The surface this nanobody covers is a stretch of beta strands and adjoining loops on a cupin type-2 domain-containing protein from Bacillota. The strands present many hydrophobic side chains, while histidines, lysines and glutamates give the site its polar character.

Target sequence: MVSTEKNELGLLFQGPNFVVVKKGGKAGEKVENHNHPEANVVFTVVKGKVDVQLNQEEQHVLTPGTVLHFNGDNFIQATLVEDSEFIVTLVHKPE

Starting nanobody: QVQLQESGGGLVQAGGSLRLSCTTSGRTSDIDAISWFRQAPGEEREFVGAIGLEGGSTDYADSVKGRFTISRDNAKNTFYLQMNSLKTEDTAVYYCAADLFGVNVERRDYDYWGQGTQVTVSS

In silico complex, binder last:
Amino acid sequence: MVSTEKNELGLLFQGPNFVVVKKGGKAGEKVENHNHPEANVVFTVVKGKVDVQLNQEEQHVLTPGTVLHFNGDNFIQATLVEDSEFIVTLVHKPE
Amino acid sequence: QVQLQESGGGLVQAGGSLRLSCTTSGRTSDIDAISWFRQAPGEEREFVGAIGLEGGSTDYADSVKGRFTISRDNAKNTFYLQMNSLKTEDTAVYYCAADLFGVNVERRDYDYWGQGTQVTVSS
């Protein structure tokens, strides 16, 4: 087969220039402020509602089907507004 | 790929000390936190403590607070679990785990896990 399906929490895929993880949590739980300076970050909500704040300034309230991209130099923190699941894809920058 | 390797386990008398190491390799820039877990035979894996790589914040399970300390070496590729005042109930296989985008440090959905190292505390 040329493809693989996964839906579990944790590491889904890792390739030569990308990593895909699926995370989830309960309402009120948080993603602590951090960054990924060697990647572009693609953040996809699959269930629930996630309040994302970039650089402690730019706020995005994300719902299922919304995809957020940002350069990994920027810091992300987040709060789960309700029980939520989301997928993070790190696309590694060249060299 | 991120790879984790624990070392430093062994047999120690109650009241003694032991230091475990977790060496990270591969694409370690992806990691946002390192945690230690332990598992005794027939029991579920138990959170021991965690260190966040951005701010260096630490968190510990109540059962080990004041006895165990997590630290990071200057090269930032090795993490230590210093275990003091060891008790027989600390006997377990100890695992380090890495999270790339963590929601809750006590979760068992960490992205990468080491193979584990046995710690046995004798009376």

Residues are numbered sequentially along each chain, with no antibody numbering scheme. All structures, and all verdicts on what a mutation does to binding, are computed rather than measured. Each variant is made from and compared with the working design, the best one so far.

## Variant 1: F101I

F101I, in the binder's CDR3 loop, is predicted to impair binding severely. The phenylalanine nestles among target V31, H34, H36, F43, I76, F86 and V88, whereas the isoleucine variant cannot be placed reliably. A smaller, branched side chain probably cannot fill a pocket that suits a flat ring.

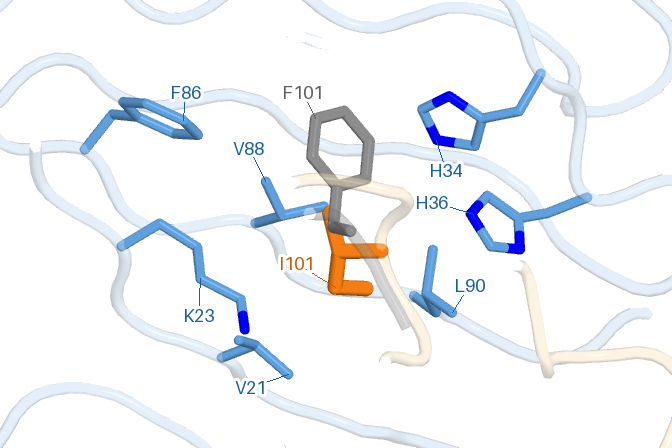
F101I, with the old side chain in gray, the new one in orange, and target residues including H34, H36, F86 and V88 in blue. Only one of the repeated predictions is pictured each time, with dashes for its possible hydrogen bonds; the text goes by what most predictions agree on, which may be fewer bonds.

## Variant 2: V103E

With V103E, also in CDR3, predicted affinity is far lower. Valine rests against target E29, L80 and F86, and with glutamate the binding arrangement becomes uncertain. The likely problem is a negative charge placed beside hydrophobic residues and another acid.

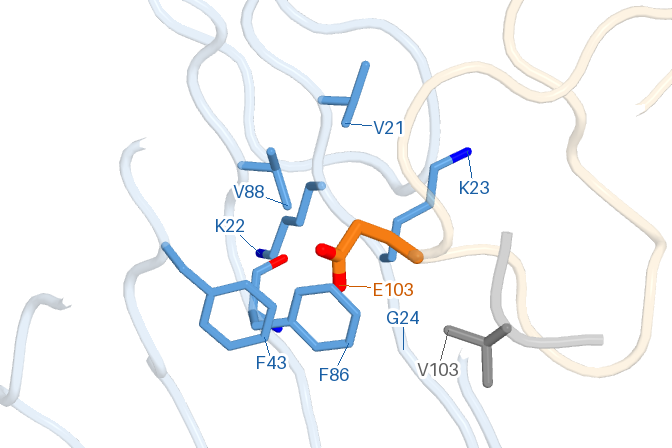
V103E laid onto the earlier design's pose, near target K23, F43, F86 and V88.

## Variant 3: R27S

The modelled interaction gets weaker with R27S in CDR1. Arginine forms a salt bridge with target E38 and both hydrogen-bonds to and lies against target H92. Serine, apparently too short to reach them, keeps no lasting contact.

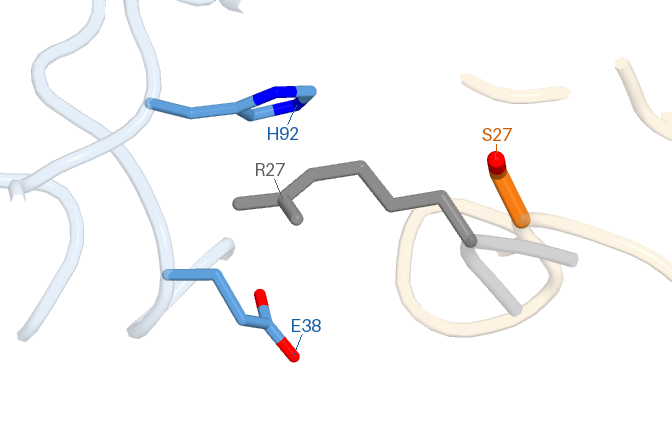
R27S beside target E38 and H92.

## Variant 4: D111Y

D111Y in CDR3 makes the modelled interface deteriorate sharply. Aspartate hydrogen-bonds to the backbone of target L11, touches target V21 and pairs with the charge of target K23. Tyrosine yields no dependable model of the complex, plausibly because it removes the charge and adds bulk at once.

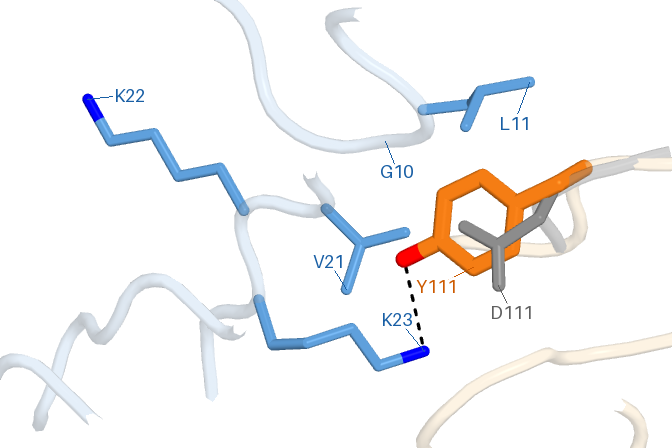
D111Y with target L11, V21 and K23.

## Variant 5: R108E

R108E, a charge reversal in CDR3, is predicted to improve binding and enters the working design. Neither side chain holds a steady contact with the target. Elsewhere, binder E54 now meets target H34 and binder D111 settles against target L11, while binder V103 leaves target E29. The effect may be indirect, as no contact at the mutated position explains it.

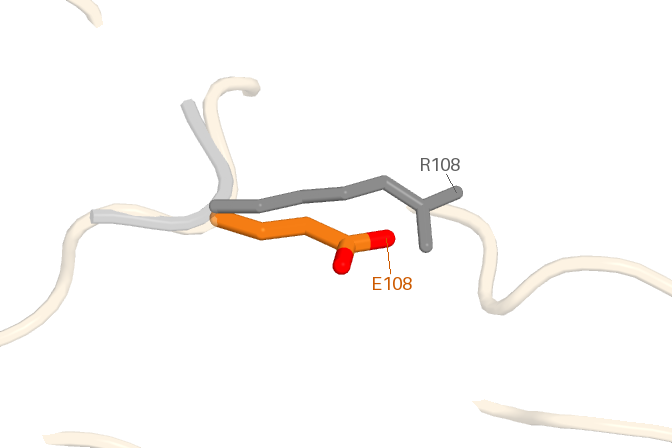
R108E, with no target residue close enough to draw.

## Variant 6: G52R

Predicted affinity is higher with G52R in CDR2, which is carried forward alongside R108E. Glycine has no consistent contact, but arginine lies along target E32 and hydrogen-bonds to the backbone of target E32 and N33. Its length seems to bring more surface within reach. Binder R27 also gains a salt bridge with target E95.

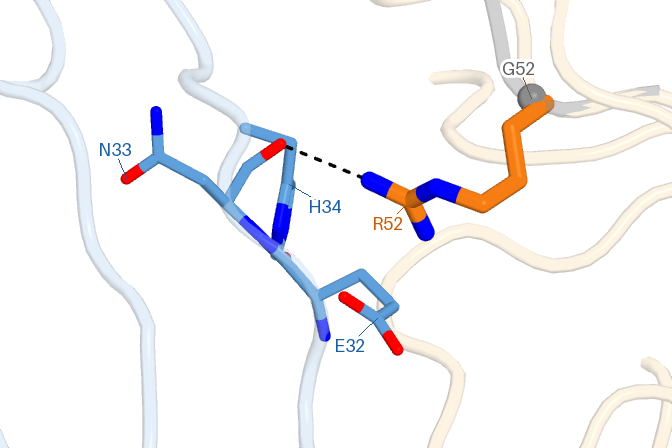
G52R next to target E32, N33 and H34.

## Variant 7: E54I

E54I in CDR2 leaves predicted affinity about the same and is not kept. Glutamate touches target H34 and F75, while isoleucine retains only H34. The bridge from binder R27 to target E95 goes too, suggesting that neither lost contact counts for much.

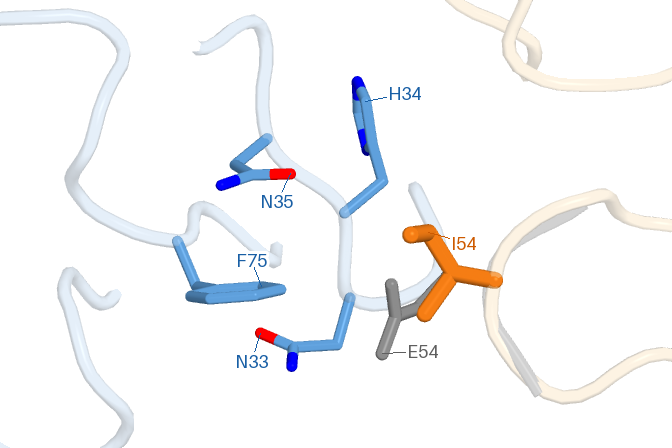
E54I near target H34 and F75.

## Variant 8: D111Q

Back in CDR3, D111Q weakens the modelled interaction. Glutamine still fits against target L11 and V21, but loses the hydrogen bond to the L11 backbone and the salt bridge with target K23. Binder D109 picks up a bridge to that lysine without making up the difference. Together with D111Y, this points to a need for a compact acid.

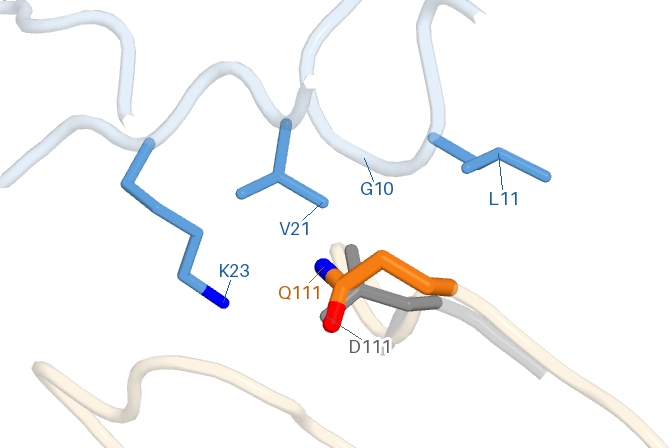
D111Q among target G10, L11, V21 and K23.

## Variant 9: L100T

The CDR3 mutation L100T lowers predicted affinity. Its backbone hydrogen bond to target H36 survives, but the side chain trades target V19 for L90, and binder R52 loses its hydrogen bonds to the target backbone. Smaller, more polar threonine probably covers this hydrophobic patch less well.

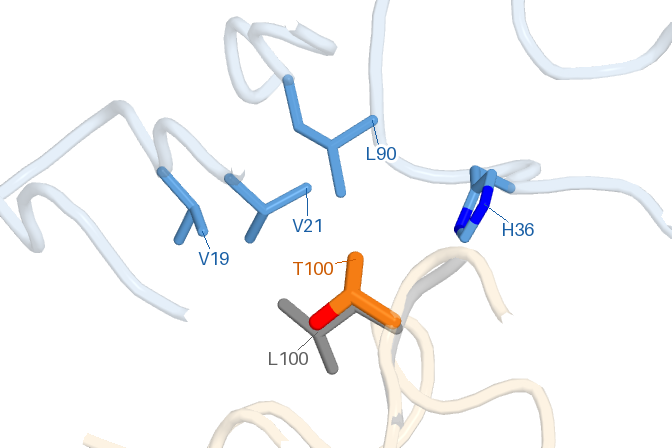
L100T with target V19, V21, H36 and L90.

## Variant 10: E54F

The modelled interaction is essentially unchanged by E54F, so glutamate stays. Phenylalanine touches the same target residues, H34 and F75, although binder R52 loses its hydrogen bonds to the target backbone. With acidic, branched and aromatic residues faring alike, this CDR2 position looks tolerant.

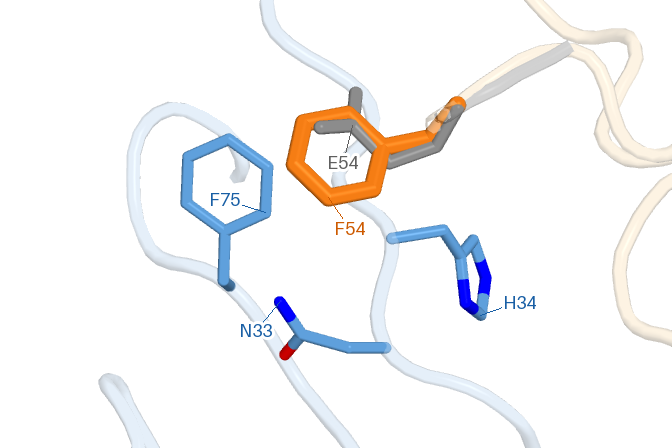
E54F beside target N33, H34 and F75.

## Variant 11: R107Q

R107Q in CDR3 is predicted to preserve binding, and the working design stays as it is. Arginine's salt bridge with target E29 gives way to a hydrogen bond from glutamine to the backbone of target G24. That charge pair appears dispensable.

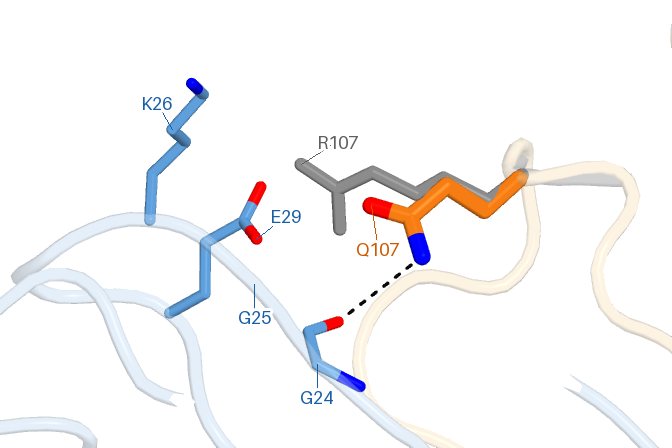
R107Q near target G24 and E29.

## Variant 12: Y112A

Predicted affinity is much lower with Y112A, at the end of CDR3. Tyrosine lies against target L11 and Q14 and hydrogen-bonds to the latter, whereas alanine holds neither. In CDR1, binder R27 and S29 also lose polar bonds to target E38, so the ring may help seat the whole nanobody.

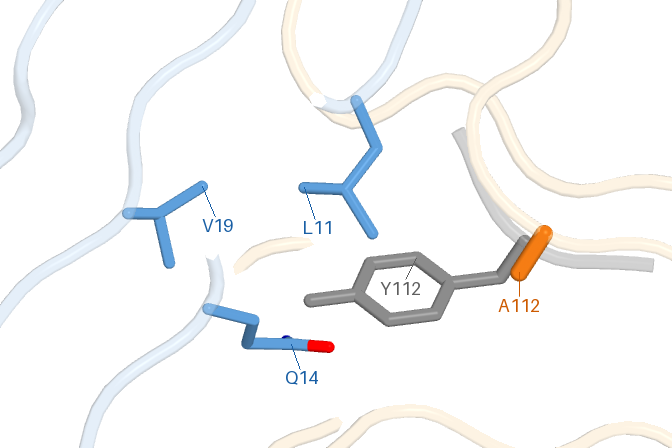
Y112A with target L11, Q14 and V19.

## Variant 13: G102Y

G102Y in CDR3 is predicted to impair binding. Like glycine, tyrosine only grazes target K30, V31 and E32. Contacts shift around it, with binder R52 swapping its hydrogen bonds to the target backbone for a salt bridge with target E32. These changes offer no clear explanation, though glycine may allow a loop shape that tyrosine strains.

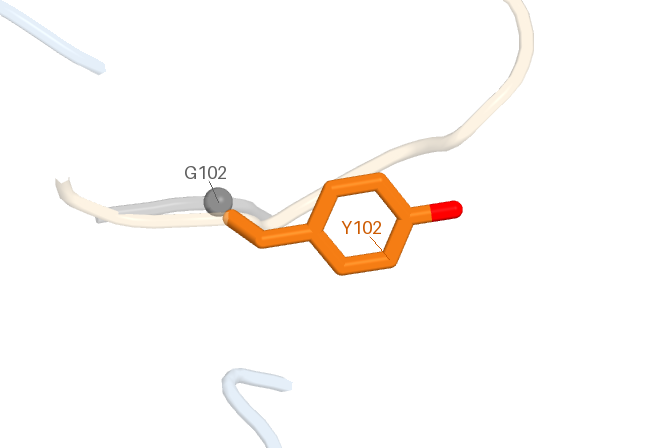
G102Y, with no target residue near enough to be shown.

## Variant 14: D30L

The modelled interface deteriorates with D30L in CDR1. Aspartate sits against target L90 and H92, hydrogen-bonds to H92 and bonds through its backbone to target H36. Leucine merely brushes target V19, H36, A39 and L90. Its hydrophobic surface seems a poor replacement for those directional bonds.

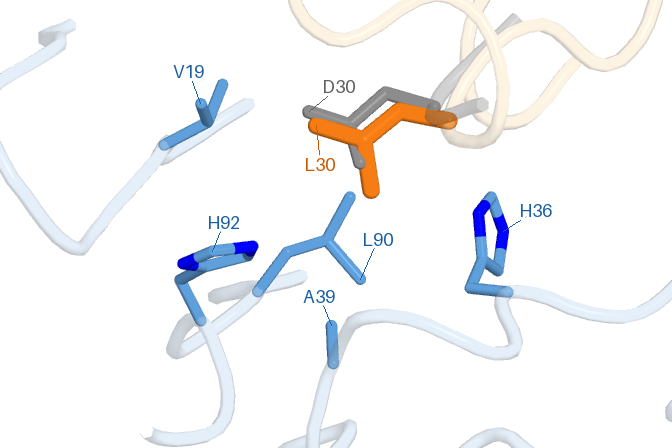
D30L among target V19, H36, A39, L90 and H92.

## Variant 15: A33I

With A33I in CDR1, the modelled interaction gets stronger, and the mutation joins the working design. Neither residue makes a lasting target contact. Binder F101 gains contact with target K23, while binder R52 loses its hydrogen bonds to the target backbone and binder R27 its bridge to target E95. Isoleucine might brace the binding loops, but the contacts leave the cause open.

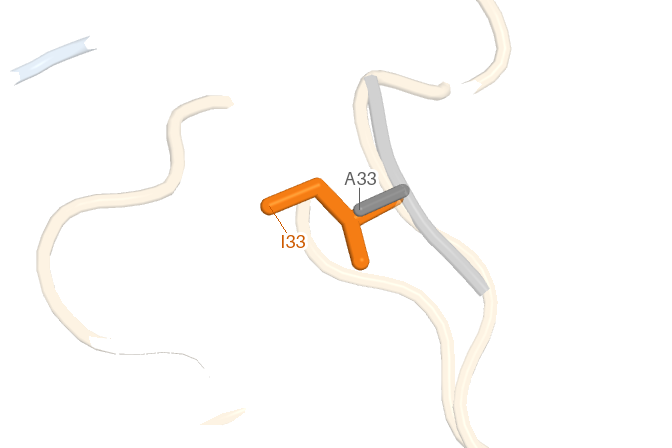
A33I, with no target residue within drawing range.

## Variant 16: Y112V

Y112V in CDR3 gives a lower predicted affinity. Valine loses tyrosine's contacts with target L11 and Q14, and a new hydrogen bond from the backbone of binder V2 to Q14 does not compensate. As with alanine, the side chain is probably too short.

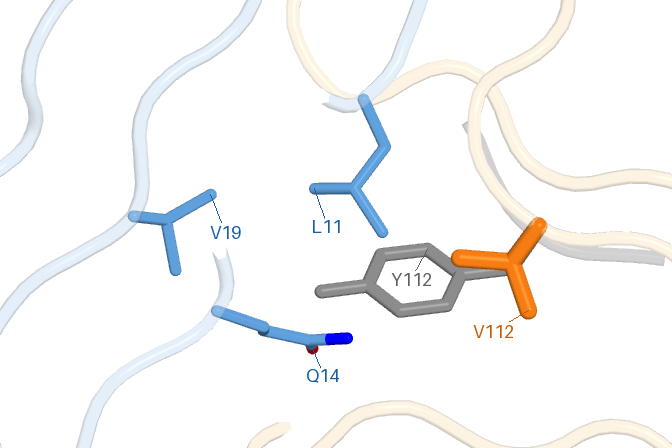
Y112V beside target L11, Q14 and V19.

## Variant 17: R107N

Predicted affinity holds roughly level with R107N, which is not adopted. In the working design, this CDR3 arginine bonds to both target E29 and the backbone of target G24. Asparagine keeps neither link, suggesting that they add little, perhaps because water satisfies these groups just as well.

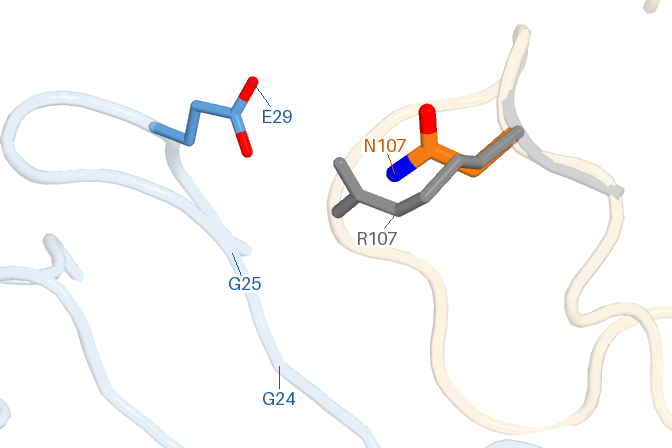
R107N with target G24, G25 and E29.

## Variant 18: D32Q

D32Q in CDR1 makes little difference to the modelled interaction and is left out. Glutamine keeps aspartate's contact with target H34 and adds hydrogen bonds to that histidine and the backbone of target E32. Binder D111 meanwhile loses its packing against target L11, so gains and losses may cancel.

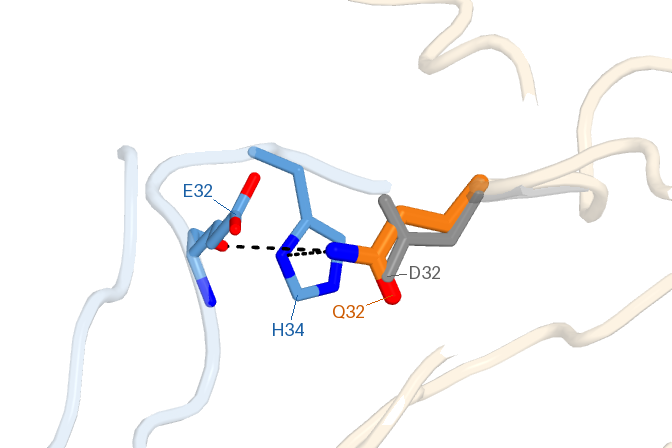
Binder D32Q next to target E32 and H34.

## Variant 19: R52N

R52N in CDR2 is predicted to impair binding. Arginine rests on target E32, which asparagine scarcely reaches, and binder L100 loses its contacts with target V19 and H36. Arginine no longer hydrogen-bonds to the target backbone in the working design, so its advantage over both asparagine and glycine may lie in its reach.

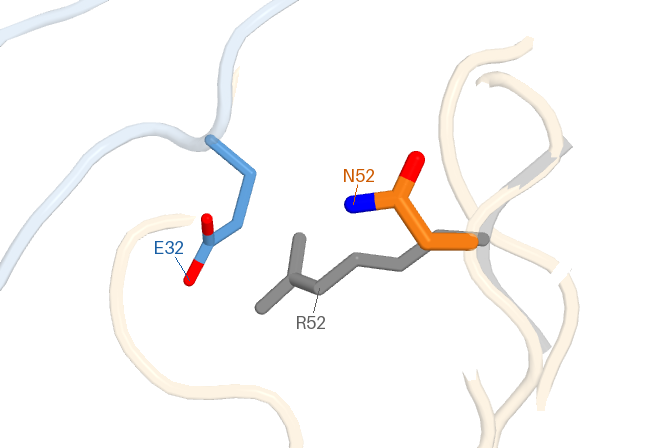
R52N beside target E32.

## The final design

The best design overall carries A33I+G52R+R108E. Its predicted affinity is far higher than that of the starting nanobody, and its interface is modelled with confidence.

Final sequence: QVQLQESGGGLVQAGGSLRLSCTTSGRTSDIDIISWFRQAPGEEREFVGAIRLEGGSTDYADSVKGRFTISRDNAKNTFYLQMNSLKTEDTAVYYCAADLFGVNVEREDYDYWGQGTQVTVSS

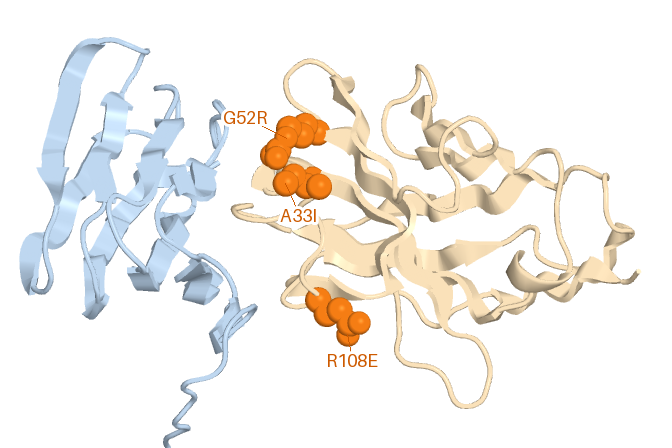
The final complex, with the target in pale blue, the binder in pale orange and the side chains that differ from the start as orange spheres.

## What this target wants from a binder

The predictions favor a hydrophobic center in CDR3. Binder F101 supplies an aromatic ring for the pocket around target F43, I76, F86 and V88, supported by nonpolar L100 and V103 and a glycine at binder position 102. Further along the loop, a short acid at 111 suits target K23 and the L11 backbone, and tyrosine at 112 spans target L11 and Q14.

Outside CDR3, the models prefer binder R27 and D30 for their hydrogen bonds to target H92, and a long arginine at 52 to reach target E32. They also favor binder I33 and E108, although neither steadily touches the target. Binder positions 32, 54 and 107 accept the substitutions tried with little predicted change.

The changes to avoid, on these predictions, are removing the rings at binder 101 or 112, making 100 or 103 polar, adding bulk at 102, shortening the arginines at 27 or 52, and replacing the aspartates at 30 or 111 with neutral side chains.